Student: A tyrosine on a helix of my target, the alphaproteobacterial FAD assembly factor SdhE, catches my eye.

The target is: MKTIHKKLLYQSCYIGSKENDLIFGGFAKRYLQVLTQKELELYQDLLSHSDGDLYRWVTRAQPFPHKYQGRLSQLLIEYSLEIGVS

The starting nanobody is: QVQLVESGGGLVQAGGSLRLSCAASGRTSGINGVGWFRQAPGKERDIVAAIGRYGTPPYYADSVKGRFTISRDNAKNTVYLQMNSLKPEDTAVYYCNALARGAPPDEVYDSWGQGTQVTVSS

A model of the two together, with the target as the first chain:
């Protein structure tokens, strides 16, 4: 596992609320190694947002901002649906 | 801003134990995750263990599972690393890292301590 993947995994698992740590930590464990470099940079930027915004986006209470729309946001939504969040 | 100070390092014989502390000060209410990292001479800084603010299970690197325990005392703003059954391979500078969300904007950032030396003699 590359250093950037280890850092993002650590951040995904431990940087947010209880719900977001579960969602983003689980997502990171499954998908970080199959994301492109551009998608990894986008994911890192995404994690800078508030817990409330992240939760509303992945549970589809609000759409992702346009800059995040694409394969990354679709995988996040699909993962959240799979684990039963929203 | 968060300041981190590590302590508890030193020289110990193989098989011995040490307890590291990472004391946080400043804007500690924004700290979510805390991780212990280590850097041996000529190597990259690597994660050893991590603990969250909530109920997520702690993380341990495979090389330390069963020997090291991370714990957190939120009242004291301190995270501990109990290191048992120490090996010469554990020799490194140990750093703590805090993952925090800043005030405006809700920015994610990390802060590092200055590190504490652990030397395990054979």
């Amino acid at each position: 596992m590359k250093t950037i993947h280890k850092k993002l995994l650590y951040q995904s698992c431990y940087i947010g609320s209880k719900e977001n740590d579960l969602i983003f930590g689980g997502f990171a464990k499954r998908y970080l190694q199959v994301l492109t470099q551009k998608e990894l940079e986008l994911y890192q930027d995404l994690l800078s947002h508030s817990d409330g915004d992240l939760y509303r986006w992945v549970t589809r209470a609000q759409p992702f901002p346009h800059k995040y729309q694409g394969r990354l946001s679709q995988l996040l939504i699909e993962y959240s649906l799979e684990i039963g969040v929203s | 801003q968060v300041q981190l100070v590590e302590s508890g390092g030193g020289l110990v014989q193989a098989g011995g134990s040490l307890r590291l502390s990472c004391a946080a000060s400043g804007r500690t209410s924004g700290i979510n995750g805390v991780g212990w990292f280590r850097q041996a001479p000529g190597k990259e800084r690597d994660i050893v263990a991590a603990i969250g603010r909530y109920g997520t299970p702690p993380y341990y690197a495979d090389s330390v599972k069963g020997r090291f325990t991370i714990s957190r005392d939120n009242a004291k703003n301190t995270v501990y690393l109990q290191m048992n059954s120490l090996k010469p391979e554990d020799t490194a500078v140990y750093y703590c890292n805090a993952l925090a969300r800043g005030a405006p904007p809700d920015e994610v950032y990390d802060s590092w301590g200055q590190g504490t030396q652990v030397t395990v003699s054979s």

Tutor: That is Tyr14, numbering each chain sequentially. The binder's CDR loops surround it and nearby Tyr10, while its framework reaches target Lys6. All structures and binding effects here are computed from modelled interfaces, not measured.

Student: What does T56S in CDR2 do?

Tutor: Predicted binding is about the same. Binder Thr56 rests against target Tyr14, and serine, a methyl group smaller, loses that apparently dispensable contact. The start remains the working design.

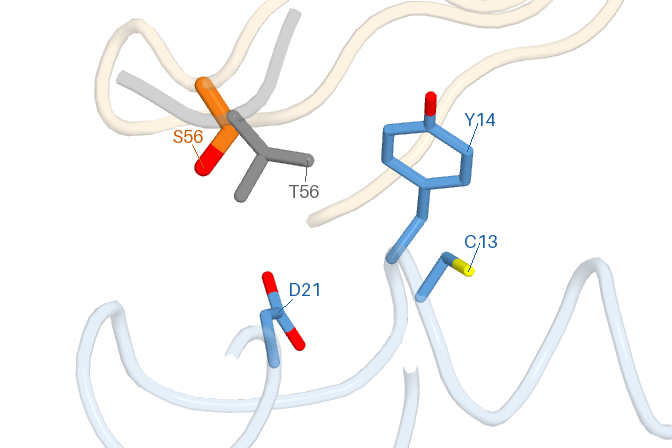
T56S near target Cys13, Tyr14 and Asp21, with the old side chain gray, the new one orange and the target blue. In every panel, a dashed line is a polar contact in that particular model; the text follows the consensus of the predictions, so the two can differ.

Student: And P58Y in CDR2 with A98F in CDR3?

Tutor: The calculation strongly disfavors the pair. Binder Pro58 only grazes target Tyr14, as Ala98 does target Tyr10. With aromatic rings there, no reliable pose emerges. Crowding is plausible, but either edit could be responsible.

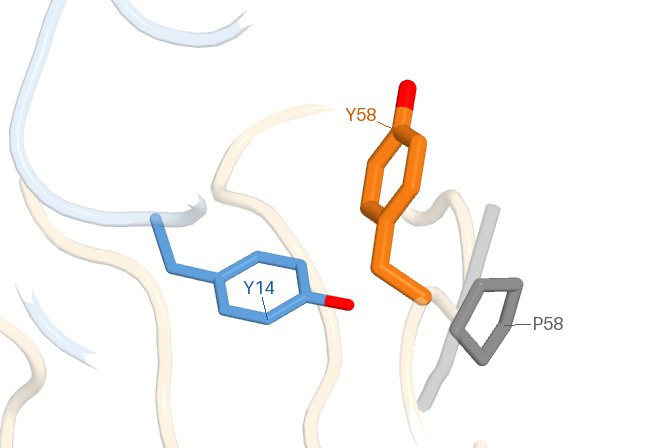
P58Y near target Tyr14, with the variant laid onto the earlier pose.

Student: What about Y54E in CDR2?

Tutor: The calculation is indifferent, so it is not kept. Binder Tyr54 lies against target Ser17 and Lys18. Glutamate merely brushes the lysine and forms no salt bridge, suggesting the ring contributes little.

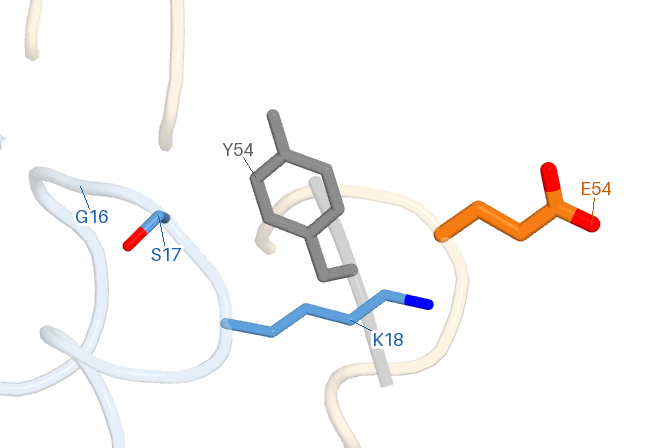
Y54E near target Gly16, Ser17 and Lys18.

Student: And P57R, in the same loop?

Tutor: The modelled interface is about as good, and proline stays. Arginine keeps the backbone hydrogen bond to target Tyr14, adding one to the Cys13 backbone and a salt bridge with Asp21. Binder Tyr54 and Thr56 lose their contacts, which may cancel the gain.

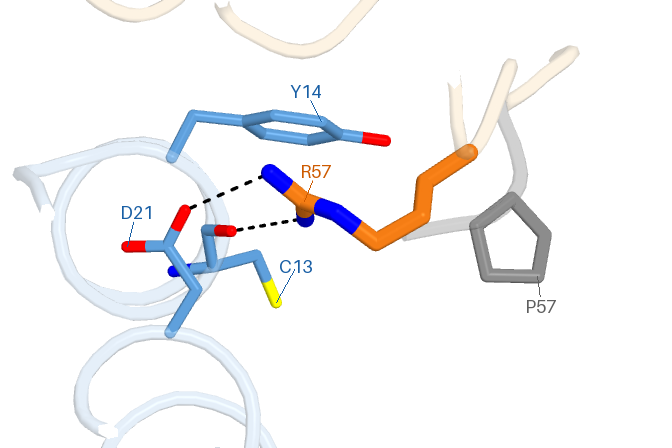
P57R near target Cys13, Tyr14 and Asp21.

Student: How does N32I in CDR1 fare with N97T in CDR3?

Tutor: Predicted binding is far weaker. Binder Asn32 hydrogen-bonds to the backbone of target Ile15, and Asn97 to target Tyr10. Isoleucine has no polar side-chain group and threonine has less reach, so either could matter. The variant finds no convincing pose.

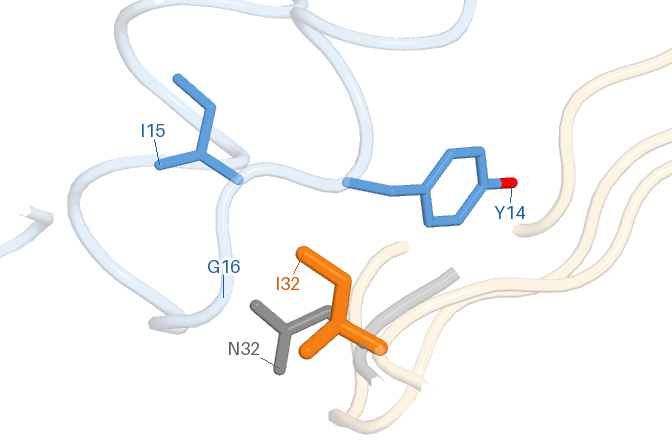
N32I near target Tyr14, Ile15 and Gly16.

Student: What about G33S alone, in CDR1?

Tutor: The modelled interface deteriorates sharply. Binder Gly33 makes a backbone-to-backbone hydrogen bond with target Tyr14, and with serine the pose becomes uncertain. That close approach probably leaves little room for a side chain.

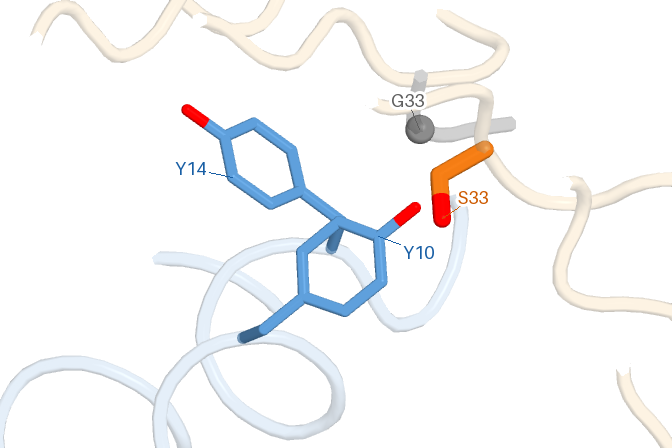
G33S near target Tyr10 and Tyr14.

Student: And N32I with T56W?

Tutor: This too is heavily disfavored by the calculation, with no trustworthy pose. Binder Asn32 again loses its amide, while a bulky indole replaces Thr56 beside target Tyr14. The recurrence makes N32I suspect without isolating it.

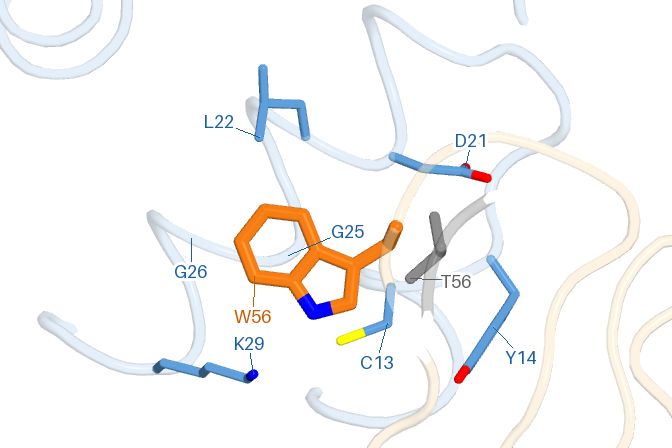
T56W near target Cys13, Tyr14, Asp21 and Leu22.

Student: What happens with V108K and D110E in CDR3?

Tutor: Predicted binding is stronger, and this becomes the working design. Binder Val108 gives up its packing on target Ile15 and Ser48, which binder Tyr109 takes over, while Lys108 finds no stable partner. Glu110, longer than the unengaged aspartate, forms a salt bridge with target Lys7. That may help, though the edits share the credit.

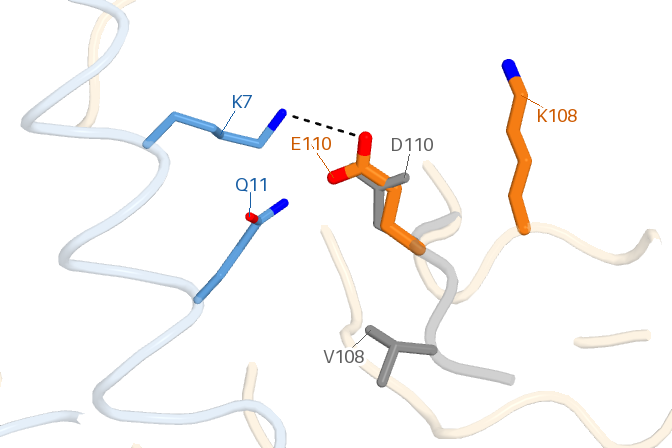
V108K and D110E with target Lys7 and Gln11, the old binder laid onto the new pose.

Student: What does A50M do in CDR2?

Tutor: The calculation disfavors it. Binder Ala50 sits against target Tyr10 and Tyr14, and methionine also reaches Leu9 and Cys13. But binder Gly33 loses its backbone bond, so the extra bulk may prop the surfaces apart.

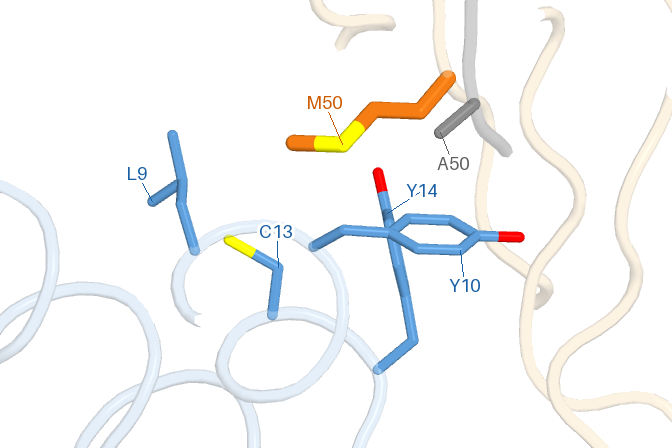
A50M near target Leu9, Tyr10, Cys13 and Tyr14.

Student: Suppose a step combines G52S and Y54V in CDR2 with L99N in CDR3?

Tutor: The modelled interface deteriorates badly. Binder Ser52 presses on target Tyr14, which glycine only skimmed, and Val54 shifts toward target Gly16. Binder Leu99 covers target Tyr10, Gln11, Tyr14 and Ile15, whereas asparagine trades most of that packing for hydrogen bonds to Tyr10 and Gln11. The binder's Gly33 bond also goes, and no single edit can be blamed.

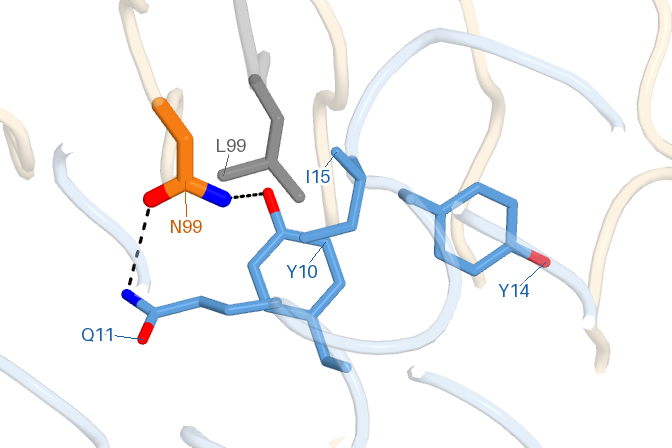
L99N near target Tyr10, Gln11, Tyr14 and Ile15.

Student: And L99Y by itself?

Tutor: Predicted binding is weaker. The new ring hydrogen-bonds to the backbone of target Leu47 but leaves both target tyrosines, and binder Gly33 again loses its bond. Leucine's compact, nonpolar shape seems to fit better.

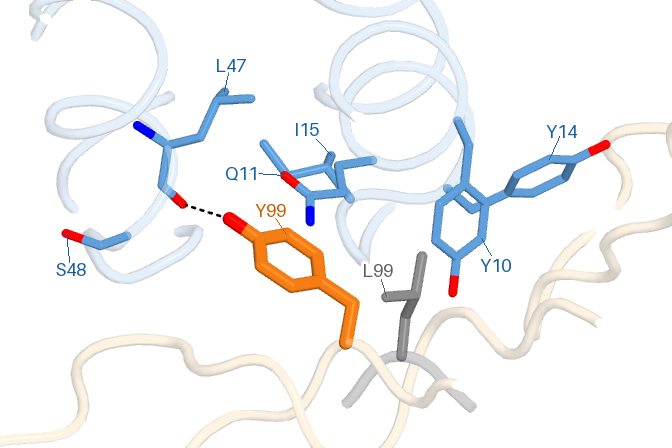
L99Y near target Tyr10, Gln11, Tyr14, Ile15 and Leu47.

Student: How about N32W with A50Y?

Tutor: The calculation disfavors them by a wide margin, and no dependable pose appears. Binder Asn32 loses the amide that bonds to the target backbone at Ile15 and Gly16, while a ring replaces Ala50 against the target tyrosines. Either could obstruct the fit.

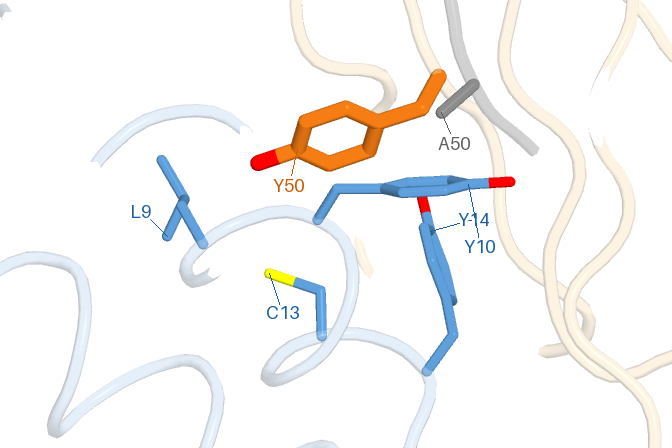
A50Y near target Leu9, Tyr10, Cys13 and Tyr14.

Student: What comes of E107Y in CDR3?

Tutor: The modelled interface improves, and the edit joins the working design. Neither side chain holds a steady target contact in this comparison. Instead, binder Lys108 takes over from Arg101, lying against target Ile15 and hydrogen-bonding to the Leu47 and His49 backbone. The benefit may come indirectly, through the loop's arrangement.

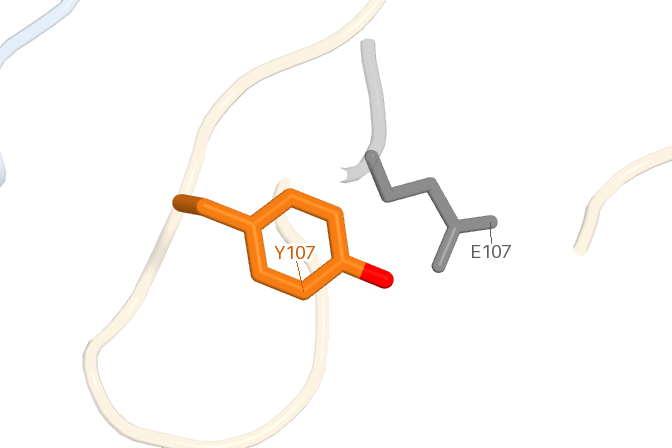
E107Y, with the old binder laid onto the new pose and no target residue close enough to draw.

Student: And G30S in CDR1?

Tutor: It is favored by the calculation and carried forward. Neither glycine nor serine engages the target, and binder Asn32 even loses its bond to target Gly16. The contacts don't explain this gain.

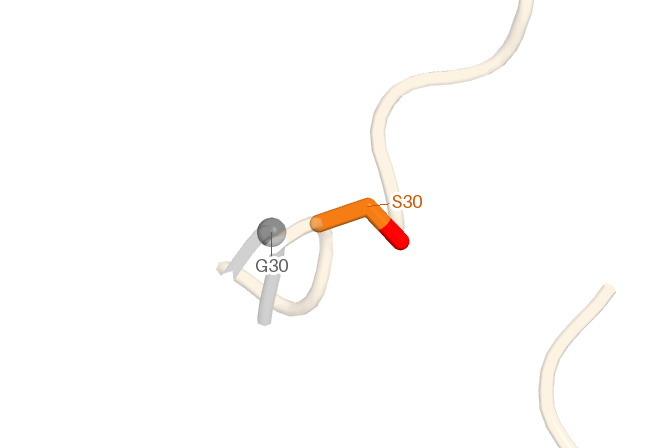
G30S, with no target residue close enough to draw.

Student: What about G33A?

Tutor: Predicted binding weakens. Alanine touches target Tyr14, but the position's backbone bond is gone, and binder Tyr59 loses its hold on that tyrosine. Together with the serine result, this suggests even a methyl group is too much.

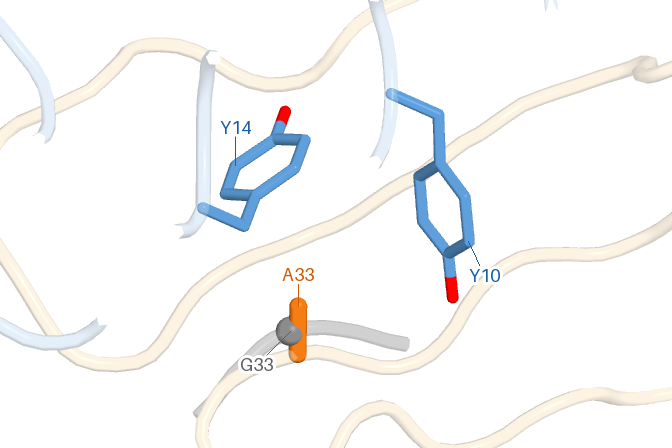
G33A near target Tyr10 and Tyr14.

Student: And G52D in CDR2?

Tutor: Predicted binding is much weaker. Aspartate pushes against target Tyr14, binder Pro57 loses its backbone bond there, and framework Phe37 and Ile47 slip off target Lys7 and Lys6. As serine may have done earlier, a side chain here probably unseats the binder, and this one adds an unpaired charge.

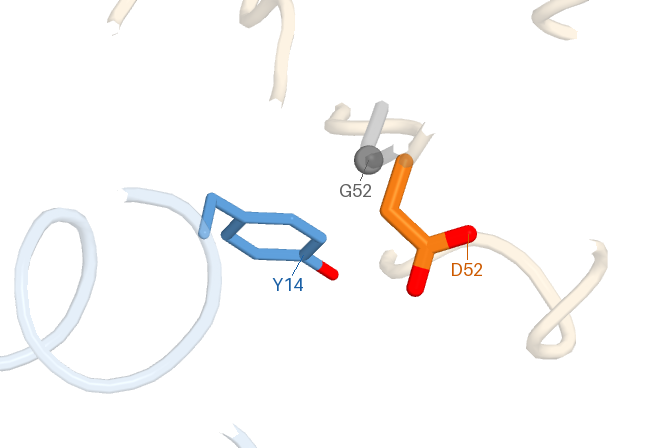
G52D near target Tyr14.

Student: How do V34T in CDR1 and D106G in CDR3 fare?

Tutor: The modelled interface deteriorates. Binder Thr34, like valine, scarcely meets target Tyr10, and Gly106 just grazes target Ser50, where aspartate had no firm contact. Binder Tyr107 loses a contact it has by now with Ser50, and Lys108 its bond to target Leu47. Which edit is responsible is unclear.

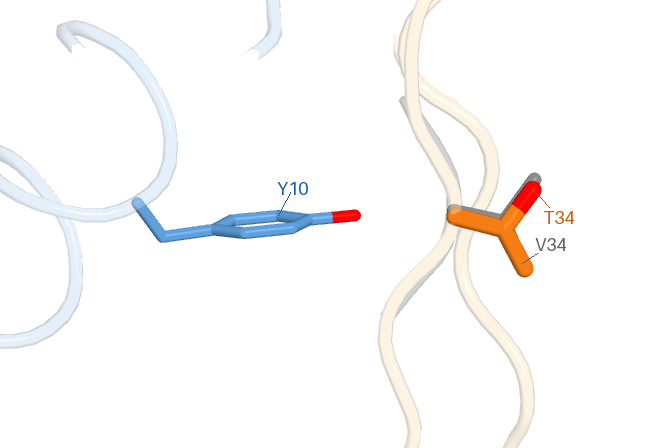
V34T near target Tyr10.

Student: What about Y54R, D106G and Y107R together?

Tutor: The calculation favors this step, making it the working design. Binder Arg54 gives up the tyrosine's contacts, and Gly106 makes none. Arg107 leaves target Ser50 to form a salt bridge with Asp45 and hydrogen bonds with Ser48 and His49, despite the like charge of target Lys67 nearby. Binder Lys108 gains a backbone bond with target Ser48. Arg107 is the likeliest contributor, though it is not tested alone.

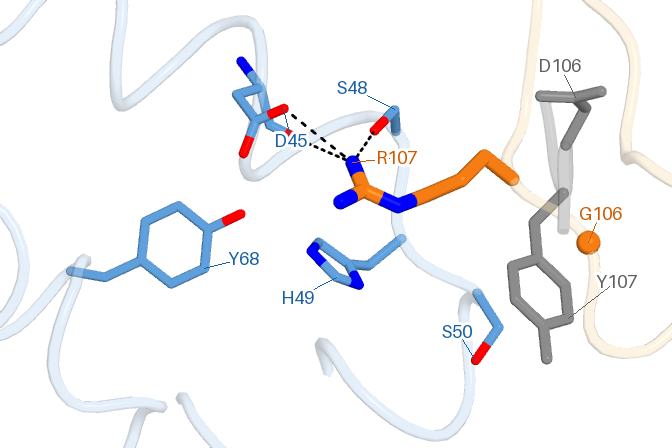
Y107R and D106G near target Asp45, Ser48, His49, Ser50 and Tyr68.

Student: Which design is best overall?

Tutor: This one, carrying G30S, Y54R, D106G, Y107R, V108K and D110E. Its modelled interface is confident, and predicted binding is far stronger than at the start.

Its sequence is: QVQLVESGGGLVQAGGSLRLSCAASGRTSSINGVGWFRQAPGKERDIVAAIGRRGTPPYYADSVKGRFTISRDNAKNTVYLQMNSLKPEDTAVYYCNALARGAPPGRKYESWGQGTQVTVSS

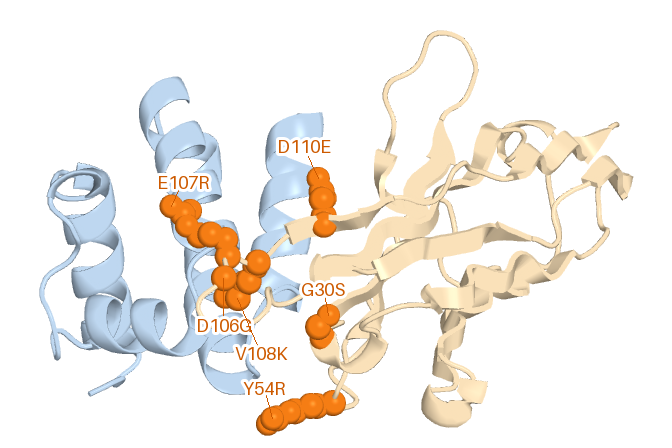
The final complex, target pale blue and binder pale orange, with side chains that differ from the start as orange spheres.

Student: So what does this target want from a binder?

Tutor: The predictions favor a close fit around target Tyr10 and Tyr14. That means glycine at binder positions 33 and 52, a small alanine at 50 and nonpolar leucine at 99, with backbone hydrogen bonds from Gly33, Gly35, Pro57 and Tyr59. Binder Asn32 and Asn97 supply polar contacts that look worth keeping, though neither is changed alone.

Around that core, the favored design pairs charges: binder Asp46 and Glu110 with target Lys6 and Lys7, and binder Arg107 and Lys108 with target Asp45 and Asp51. Binder positions 54, 56 and 57 tolerate some change. The predictions argue against adding bulk beside the two tyrosines, especially where new contacts come at the cost of backbone hydrogen bonds.